# Antibody Fv edits at the surface of a MerR-type domain

The target was an HTH merR-type domain-containing protein from Actinomycetes.

Target sequence: MRGDPTPRSARGVYGISVASELSGIPPQTLRHYERRGLLTPARSDGGTRRYSDDDLARLKRISQLVDQGVNLVGVAHILDLESKNDQLKADYSALELLNAKLKTRQNPERAAAPRQCRGEARREAV

Starting Fv: VH: QVQLVQSGAEVKKPGASVKVSCKGSGYTSTNPYIHWVRQAPGQRLEWIGEIDMKDGETRYNQKFKGRVTLTVDISASTAYMELSSLRSEDTAVYYCARLQNGKYKFDIWGQGTLVTVSS VL: DVVMTQSPLSLPVTPGEPASISCRSSQSPLQSEGLSILNWYLQKPGQSPQLLIYGVSNRASGVPDRFSGSGSGTDFTLKISRVEAEDVGVYYCMQLGIDLDTFGQGTKVEIK

Structure prediction before any mutation:
């Protein structure tokens, strides 16, 4: 119904010249990174590249690794491992929530009204 | 079961043109680039150029300046290479390929198209 | 203009013995500041090329561990620890650069 579940940070909004300006990376190098699989920007209906805020963060990470002397294949491996680690952390958090729900159903008497929550801060993107 | 299937062999006279097709199937890659490579008899592989299958943007080896045109039919997932003003030296097998690197560990090559230029 | 030079161009081998192929790029270290990628391909007789090694030292999927790549800067090496009869063909290094992709001349490996 509402068509786009894409988080705002993942929405492609910047053209290549703006992304080049914001990242400090020349456009031909941005295309090279895409050609070699380090970055996959969204494309408009006409095929025009649209970079997201997540893409800009990824480009910053690529630049950091290249500046440290990591070759592009090594950069790709590190980015893949970082992405997998993030996914594992998310999966772990989801399993923790599910486990807490199952324990509450398994023993409702132990779920007596707990003290108000500890005010956990949650990362929030705007 | 990703495949690139090329059009069949061609025999041409000097000065003519040839257009080789390369159709992708079984492929959902985010990498949109098709490369063209040729190999004359007894010679090394030679990169001709590449085309972005999503917007038709091209990159060419300057050796082929003005004689090669790469195009794409996006809806048909088909790339084309046209080589004009053929010479006997253009006799070669012409390959299309998807060359992926970084975290993607496979390349995919078409079966090759023999183009023979003879008087 | 990058030139990739392979050595040797012809390599007769005995099955079971090791083989080594070198590849040198004409590109200076400043021009090759880590933005290019170095791959190795095998073209078996009558076949399309197939990827063996990508990014200097990474084996492609399904490639036996007897194949290994190494090198840095402008000098790269492909090694086969124990050559098998199925390893015959022409081996190519390839530099995937920003502006131009370039193959070496090829090294023909054959059973002597």
């Amino acid at each position: 119904m509402r068509g786009d579940p894409t988080p705002r940070s993942a929405r492609g909004v910047y053209g290549i010249s703006v992304a080049s300006e914001l990242s400090g990376i020349p456009p031909q190098t941005l295309r090279h990174y895409e050609r070699r699989g380090l970055l996959t920007p969204a494309r408009s209906d006409g095929g025009t590249r649209r970079y997201s805020d997540d893409d800009l963060a990824r480009l910053k990470r690529i630049s950091q690794l290249v500046d440290q002397g990591v070759n592009l294949v090594g950069v790709a491996h590190i980015l893949d491992l970082e992405s997998k680690n993030d996914q594992l952390k998310a999966d772990y958090s989801a399993l923790e929530l599910l486990n807490a729900k199952l324990k509450t159903r398994q023993n409702p008497e132990r779920a007596a009204a707990p003290r108000q929550c500890r005010g956990e801060a949650r990362r929030e993107a705007v | 079961q990703v495949q690139l299937v090329q059009s069949g062999a061609e025999v041409k006279k000097p000065g003519a043109s040839v257009k080789v097709s390369c159709k992708g199937s079984g492929y959902t890659s985010t990498n949109p680039y098709i490369h063209w490579v040729r190999q004359a008899p007894g010679q090394r592989l030679e990169w001709i150029g590449e085309i972005d299958m999503k917007d038709g943007e091209t990159r060419y080896n300057q050796k082929f300046k003005g004689r090669v045109t790469l195009t794409v039919d996006i809806s048909a997932s088909t790339a084309y290479m046209e080589l004009s003003s053929l010479r006997s030296e253009d006799t070669a097998v012409y390959y299309c390929a998807r060359l992926q690197n970084g975290k993607y560990k496979f390349d995919i090559w078409g079966q090759g198209t023999l183009v023979t230029v003879s008087s | 203009d990058v030139v990739m030079t392979q050595s040797p161009l012809s390599l007769p081998v005995t099955p079971g013995e090791p083989a080594s192929i070198s590849c040198r790029s004409s590109q200076s270290p400043l021009q090759s500041e880590g933005l290019s990628i170095l791959n190795w391909y095998l073209q078996k007789p009558g076949q399309s090329p197939q990827l063996l090694i990508y990014g200097v030292s990474n084996r492609a999927s399904g490639v036996p561990d007897r194949f290994s790549g190494s090198g840095s800067g402008t000098d790269f090496t492909l090694k086969i620890s124990r050559v098998e009869a199925e390893d015959v063909g022409v081996y190519y290094c390839m530099q995937l650069g920003i502006d131009l992709d370039t193959f070496g001349q090829g090294t023909k490996v054959e059973i002597k």

The site comprised a charged helical face (Q28 to R36), strand residues R43 and R49, and a largely nonpolar stretch (V66 to A76). Binder residues are marked HC (heavy chain) or LC (light chain) and numbered sequentially along each chain; unmarked residues belong to the target. All structures and effects on binding were a prediction model's presumably reasonable guesses, and none was measured. Each mutant was made from the best design so far, called the template.

## CDR-H1, CDR-H2 and the charged face

Mutant 1 combined HC N31L, HC Y33F, HC I34L and LC G34L. HC N31 had hydrogen-bonded to the R35 backbone, while HC Y33 lay against E34 and R35 and hydrogen-bonded to R49. HC I34 had no stable contact, and LC G34 grazed N71 and L72. Carrying these edits, the binder formed a predicted interaction far stronger than that of the starting design, and it became the template. HC F33 kept the ring packing, LC L34 met G69 and N71 and made a backbone hydrogen bond with L72, and HC N101 made one with G37. Neither new HC leucine engaged the target. The added contacts may have outweighed the lost hydrogen bonds, but no edit was isolated.

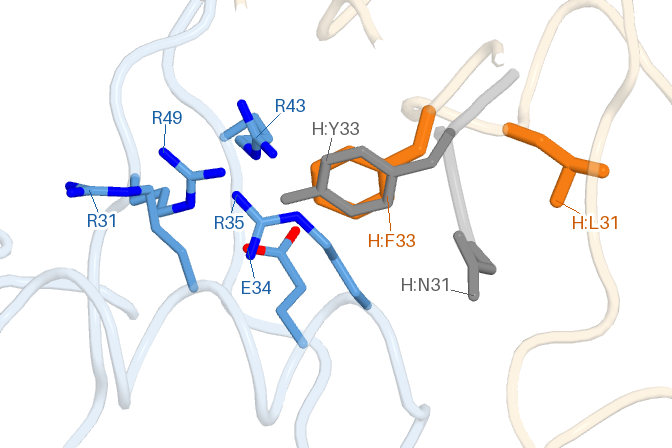
HC Y33F and HC N31L near target E34, R35 and R49, with old side chains gray, new ones orange and target residues blue. Dashes in these pictures mark polar contacts in a single prediction; the description keeps to bonds found in a majority of the models.

Mutant 2 carried HC D52Y, HC E57Y, HC R59E and LC I98N. HC D52 had formed salt bridges with R43 and R49, and HC E57 with R31 and R49; HC R59 adjoined R35, and LC I98 touched Q28 and H32. Introduced into the binder, the edits gave a severely compromised predicted affinity. The Fv could not be placed reliably, plausibly because acidic partners of the target arginines were gone.

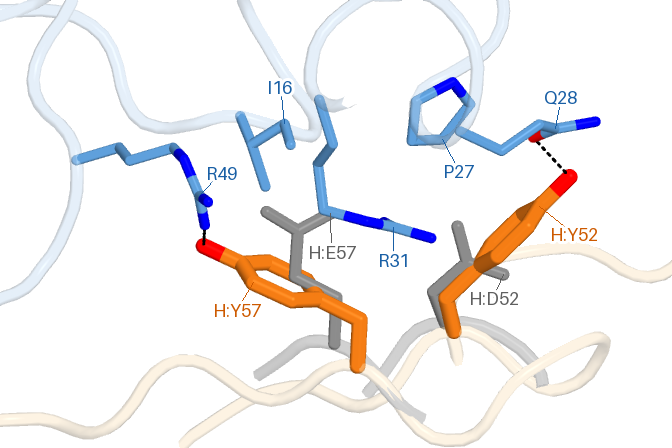
HC E57Y and HC D52Y, with the template overlaid, beside target Q28, R31 and R49.

Mutant 3 combined HC F33I, HC D55N, HC N101E and HC K103Q. HC F33 had covered E34 and R35, HC D55 paired with R49, HC N101 bonded to the G37 backbone, and HC K103 brushed G37 and T40. Predicted binding under these edits was greatly impaired. No dependable pose emerged; losing the ring or the salt bridge may have contributed.

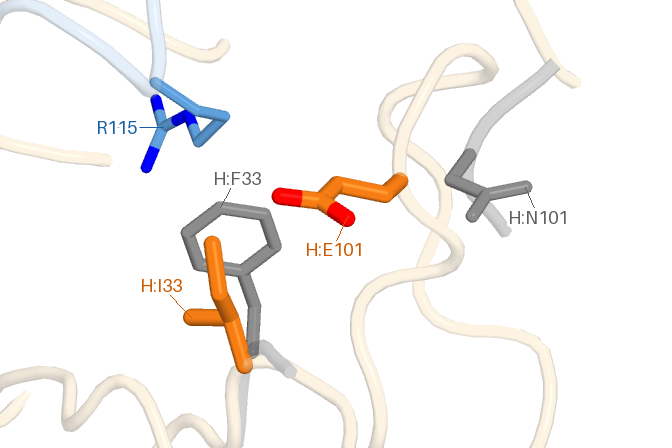
HC F33I and HC N101E, with the template overlaid, beside target R115.

In mutant 4, HC K54R replaced a lysine resting against R43. With this edit, the modelled interaction roughly matched that of the template. The arginine formed a salt bridge with E34 but sat near the positive R43, and HC D52 and HC D55 lost their bridges to R49. Gains and losses probably cancelled.

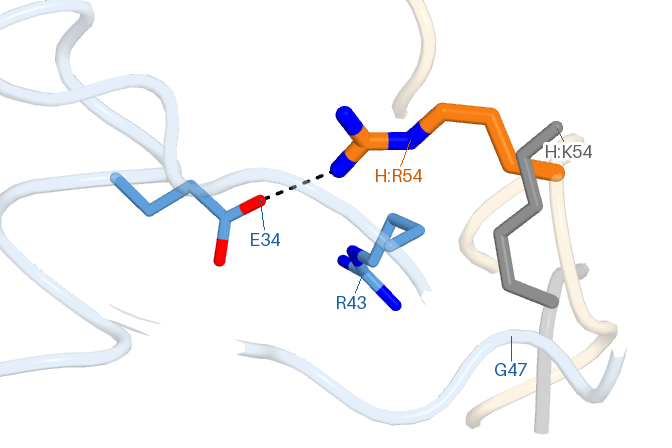
HC K54R with target E34, R43 and G47.

Mutant 5 carried HC F33E, HC D52Q, LC L34M and LC I98Q. The old residues had contacted, respectively, E34 and R35; R43 and R49; G69, N71 and L72; and Q28 and H32. Together the edits gave a far lower computed affinity. The pose was uncertain, and with several parts of the interface altered, no single cause could be assigned.

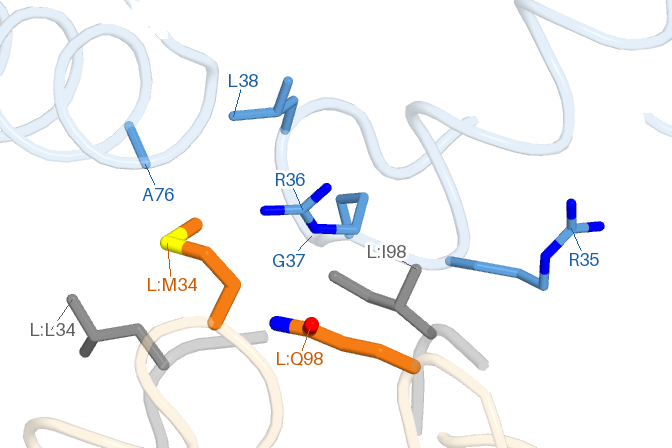
LC L34M and LC I98Q, with the template overlaid, beside target R35, R36 and L38.

## CDR-H3 and the surroundings of target R36

In mutant 6, HC G102L replaced a glycine that had only skimmed R36. Predicted binding under this edit was improved, and the mutant became the template. The leucine nestled among R36, L38, L72, V73 and A76 and made a backbone hydrogen bond with R36. HC N101 exchanged its G37 hydrogen bond for packing, and LC D99 gained a hydrogen bond to Q28. Burial of nonpolar surface that glycine could not reach was the likely benefit.

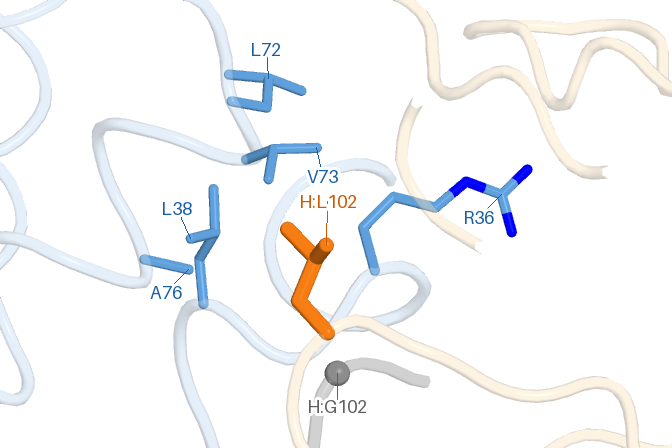
HC G102L with target R36, L38, L72, V73 and A76.

Mutant 7 combined HC N101E, HC K103T, LC L35T and LC I37Y. HC N101 had lain against R36 and G37, which HC K103 grazed; the LC L35 backbone bonded to H32, and LC I37 touched R36. Carrying these edits, the binder formed a far weaker predicted interaction than the template. HC T103 bonded to the G37 backbone and LC Y37 stayed on R36, but HC E101 and LC T35 disengaged, and LC L34 left G69 and N71. A loosened CDR-L1 may explain part of the decline.

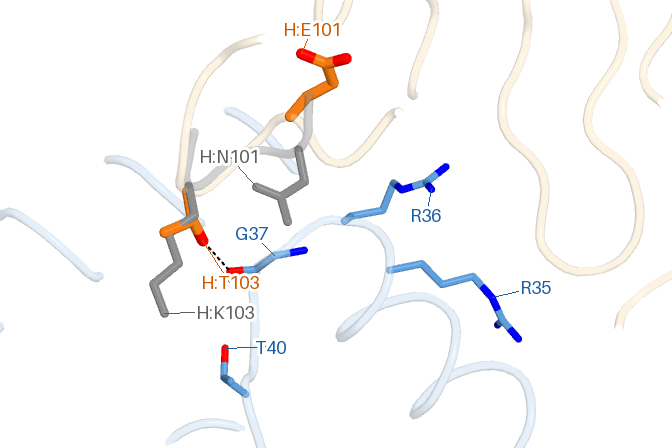
HC N101E and HC K103T with target R36, G37 and T40.

Mutant 8 carried only HC N101T, at the asparagine touching R36 and G37. Introduced into the binder, it left the expected affinity essentially conserved. Threonine retained only the R36 contact, suggesting that packing against G37 from here mattered little.

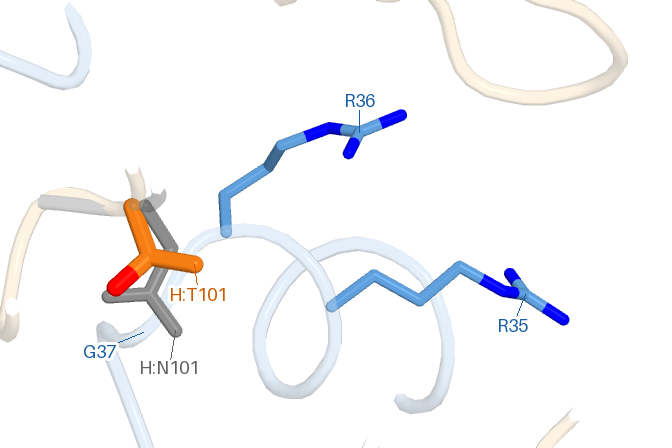
HC N101T with target R35, R36 and G37.

Mutant 9 combined HC F33R, HC D55E, HC L102I and LC E33R. HC F33 had covered E34 and R35, HC D55 bridged R43 and R49, HC L102 filled the nonpolar patch, and LC E33 brushed N71. Modelled binding under these edits was severely impaired. HC R33 put positive charge beside R35, HC E55 bridged only R43, and HC D52 lost its salt bridges. HC I102 no longer reached L72 or V73, while LC R33 met G69. Repulsion, lost charge pairs and poorer packing could all have contributed.

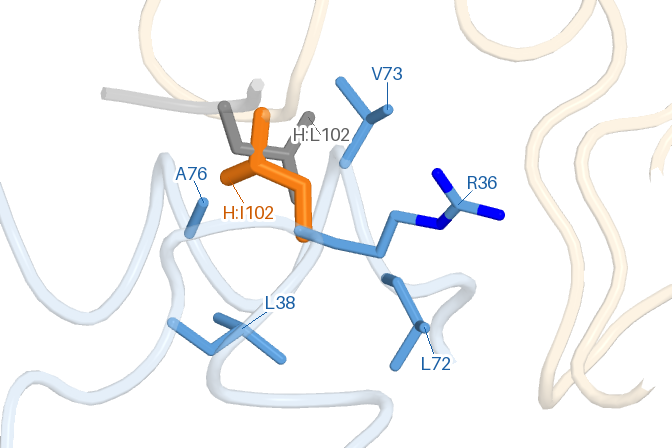
HC L102I with target R36, L38, L72, V73 and A76.

Mutant 10 carried HC D52Q, HC E57D, LC N58Y and LC D101Q. The HC acids had between them paired with R31, R43 and R49; LC N58 grazed V73, and LC D101 bridged R36. With these edits, the predicted interaction was far weaker than that of the template. No reliable arrangement was found, possibly because too little negative charge faced the arginines.

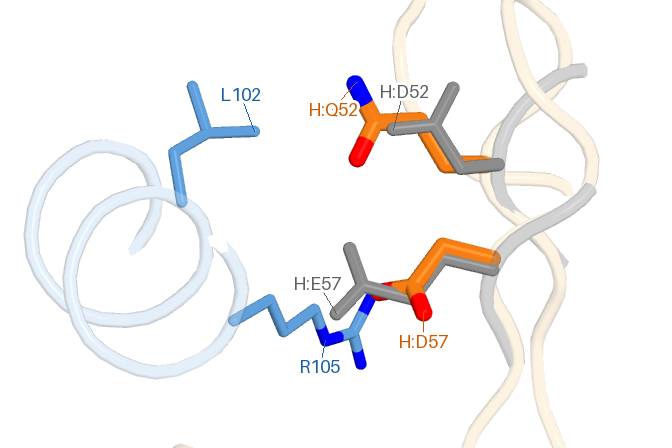
HC E57D and HC D52Q, with the template overlaid, beside target L102 and R105.

## The LC loops and neighbouring HC positions

Mutant 11 combined HC F106Q, LC E33I and LC V56A. Of the old residues, only LC E33 had reached the target, lightly touching N71. The edits gave an improved predicted affinity, and this mutant became the template. None of the new residues held a stable contact, although HC E57 gained packing against R31, and LC L35 against V66. Direct contacts did not explain the gain, which may have reflected loop positioning.

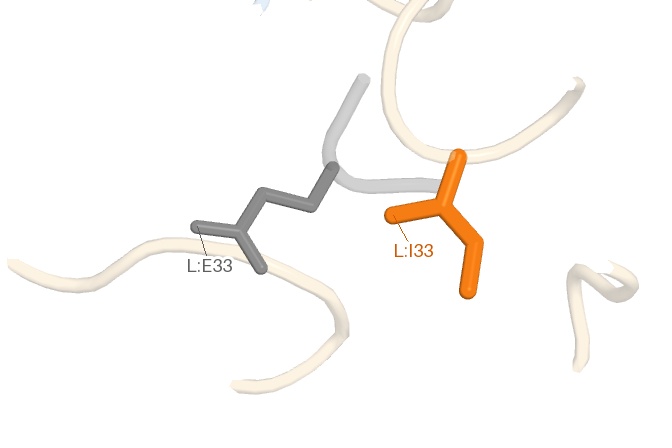
LC E33I, with no target residue close enough to draw.

Mutant 12 carried HC E50R, LC L34V and LC N58S. HC E50 had formed a salt bridge with R35, LC L34 engaged G69, N71 and L72, and LC N58 skimmed V73. Predicted binding under these edits was broadly preserved. HC R50 lay against R35 despite their like charges, LC V34 lost contact, and LC S58 still skimmed V73. The contacts did not account for this tolerance.

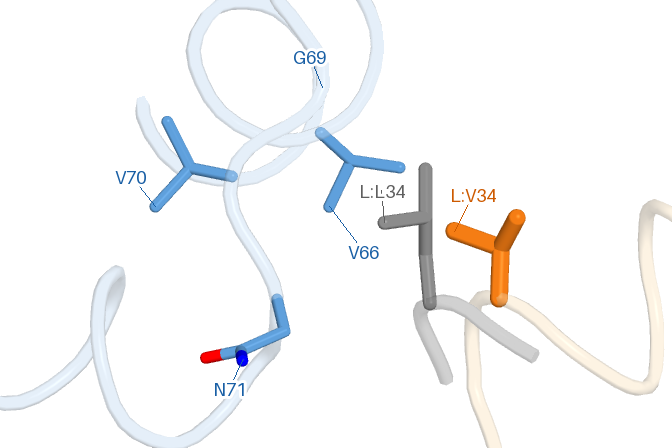
LC L34V with target V66, G69, V70 and N71.

Mutant 13 combined HC E57R, LC G55H and LC D101N. HC E57 had bridged R31 and R49, LC G55 grazed V73, and LC D101 paired with R36. Carrying these edits, the binder formed a computed interaction that about matched the template's. HC R57 rested against the like-charged R31, LC H55 packed against V73, and LC N101 disengaged. Either those salt bridges contributed little or new packing offset their loss.

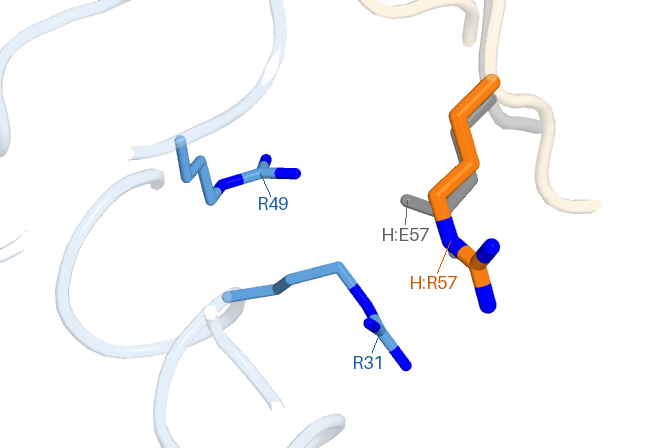
HC E57R with target R31 and R49.

Mutant 14 carried LC L34S, LC A56V, LC I98V and LC D99G. LC L34 had engaged G69, N71 and L72, LC A56 had no stable contact, LC I98 touched Q28, T29 and H32, and LC D99 hydrogen-bonded to Q28. The edits left the predicted affinity roughly conserved. LC V98 kept Q28 and H32 and bonded to R35 through its backbone, LC G99 merely brushed Q28, and the other two held no contact. These positions appeared to tolerate smaller side chains.

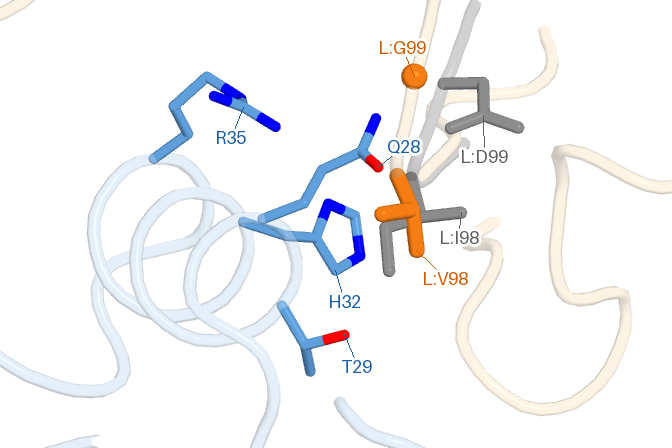
LC I98V and LC D99G with target Q28, T29, H32 and R35.

Mutant 15 combined HC N101V, LC L34N, LC I98V and LC D99Y. HC N101 had touched R36 and G37, LC L34 the region around N71, and the other two the helix around Q28. Expected binding under these edits was approximately preserved. HC V101 and LC N34 made only glancing contacts, LC V98 kept Q28 and H32, and LC Y99 leaned on Q28. The original side chains were probably not essential.

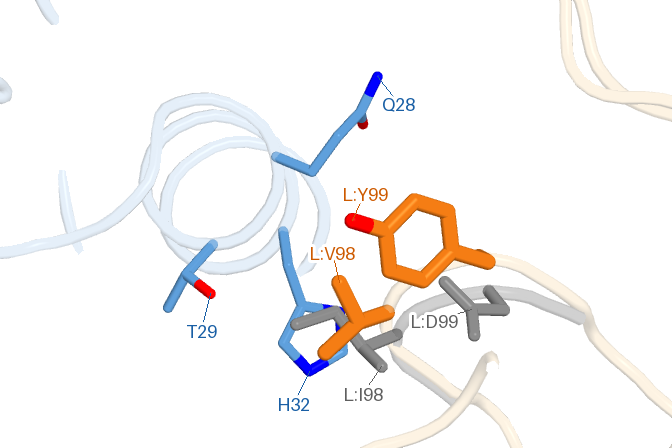
LC I98V and LC D99Y with target Q28, T29 and H32.

## The interface as a whole

The best design was mutant 11, predicted to bind far better than the start through a confidently modelled interface. It carried HC N31L, HC Y33F, HC I34L, HC G102L, HC F106Q, LC E33I, LC G34L and LC V56A.

Final Fv: VH: QVQLVQSGAEVKKPGASVKVSCKGSGYTSTLPFLHWVRQAPGQRLEWIGEIDMKDGETRYNQKFKGRVTLTVDISASTAYMELSSLRSEDTAVYYCARLQNLKYKQDIWGQGTLVTVSS VL: DVVMTQSPLSLPVTPGEPASISCRSSQSPLQSILLSILNWYLQKPGQSPQLLIYGASNRASGVPDRFSGSGSGTDFTLKISRVEAEDVGVYYCMQLGIDLDTFGQGTKVEIK

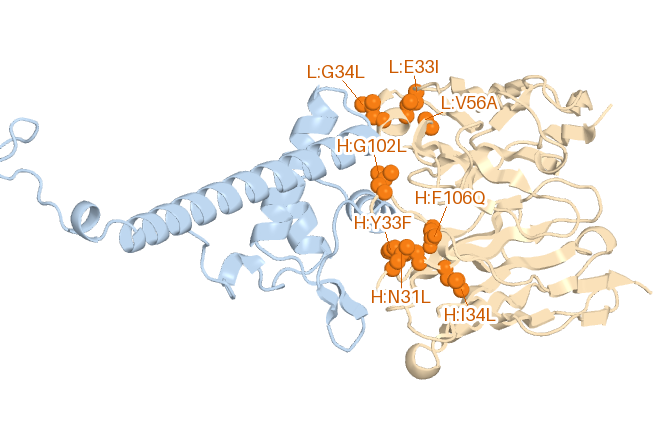
The final complex, with the target pale blue, the binder pale orange and side chains differing from the start as orange spheres.

The predictions favored a leucine at HC 102, reaching past R36 to L72, V73 and A76; this was the only gain traced to a single edit. They also favored an aromatic ring at HC 33 against E34 and R35, and aspartates at HC 52 and HC 55 facing R43 and R49. Every mutant that removed the ring or either aspartate fared far worse, although always with accompanying edits. Similar joint evidence argued for keeping aliphatic LC L35 and LC I37 and for avoiding glutamate at HC 101.

Not every modelled contact was required: charge reversal at HC 50 or HC 57, and smaller residues at LC 34, LC 98 and LC 99, were tolerated in some combinations. Overall, the predictions favored short acids at the target's strand arginines and hydrophobic packing beside R36, and disfavored disturbing several of these contacts at once.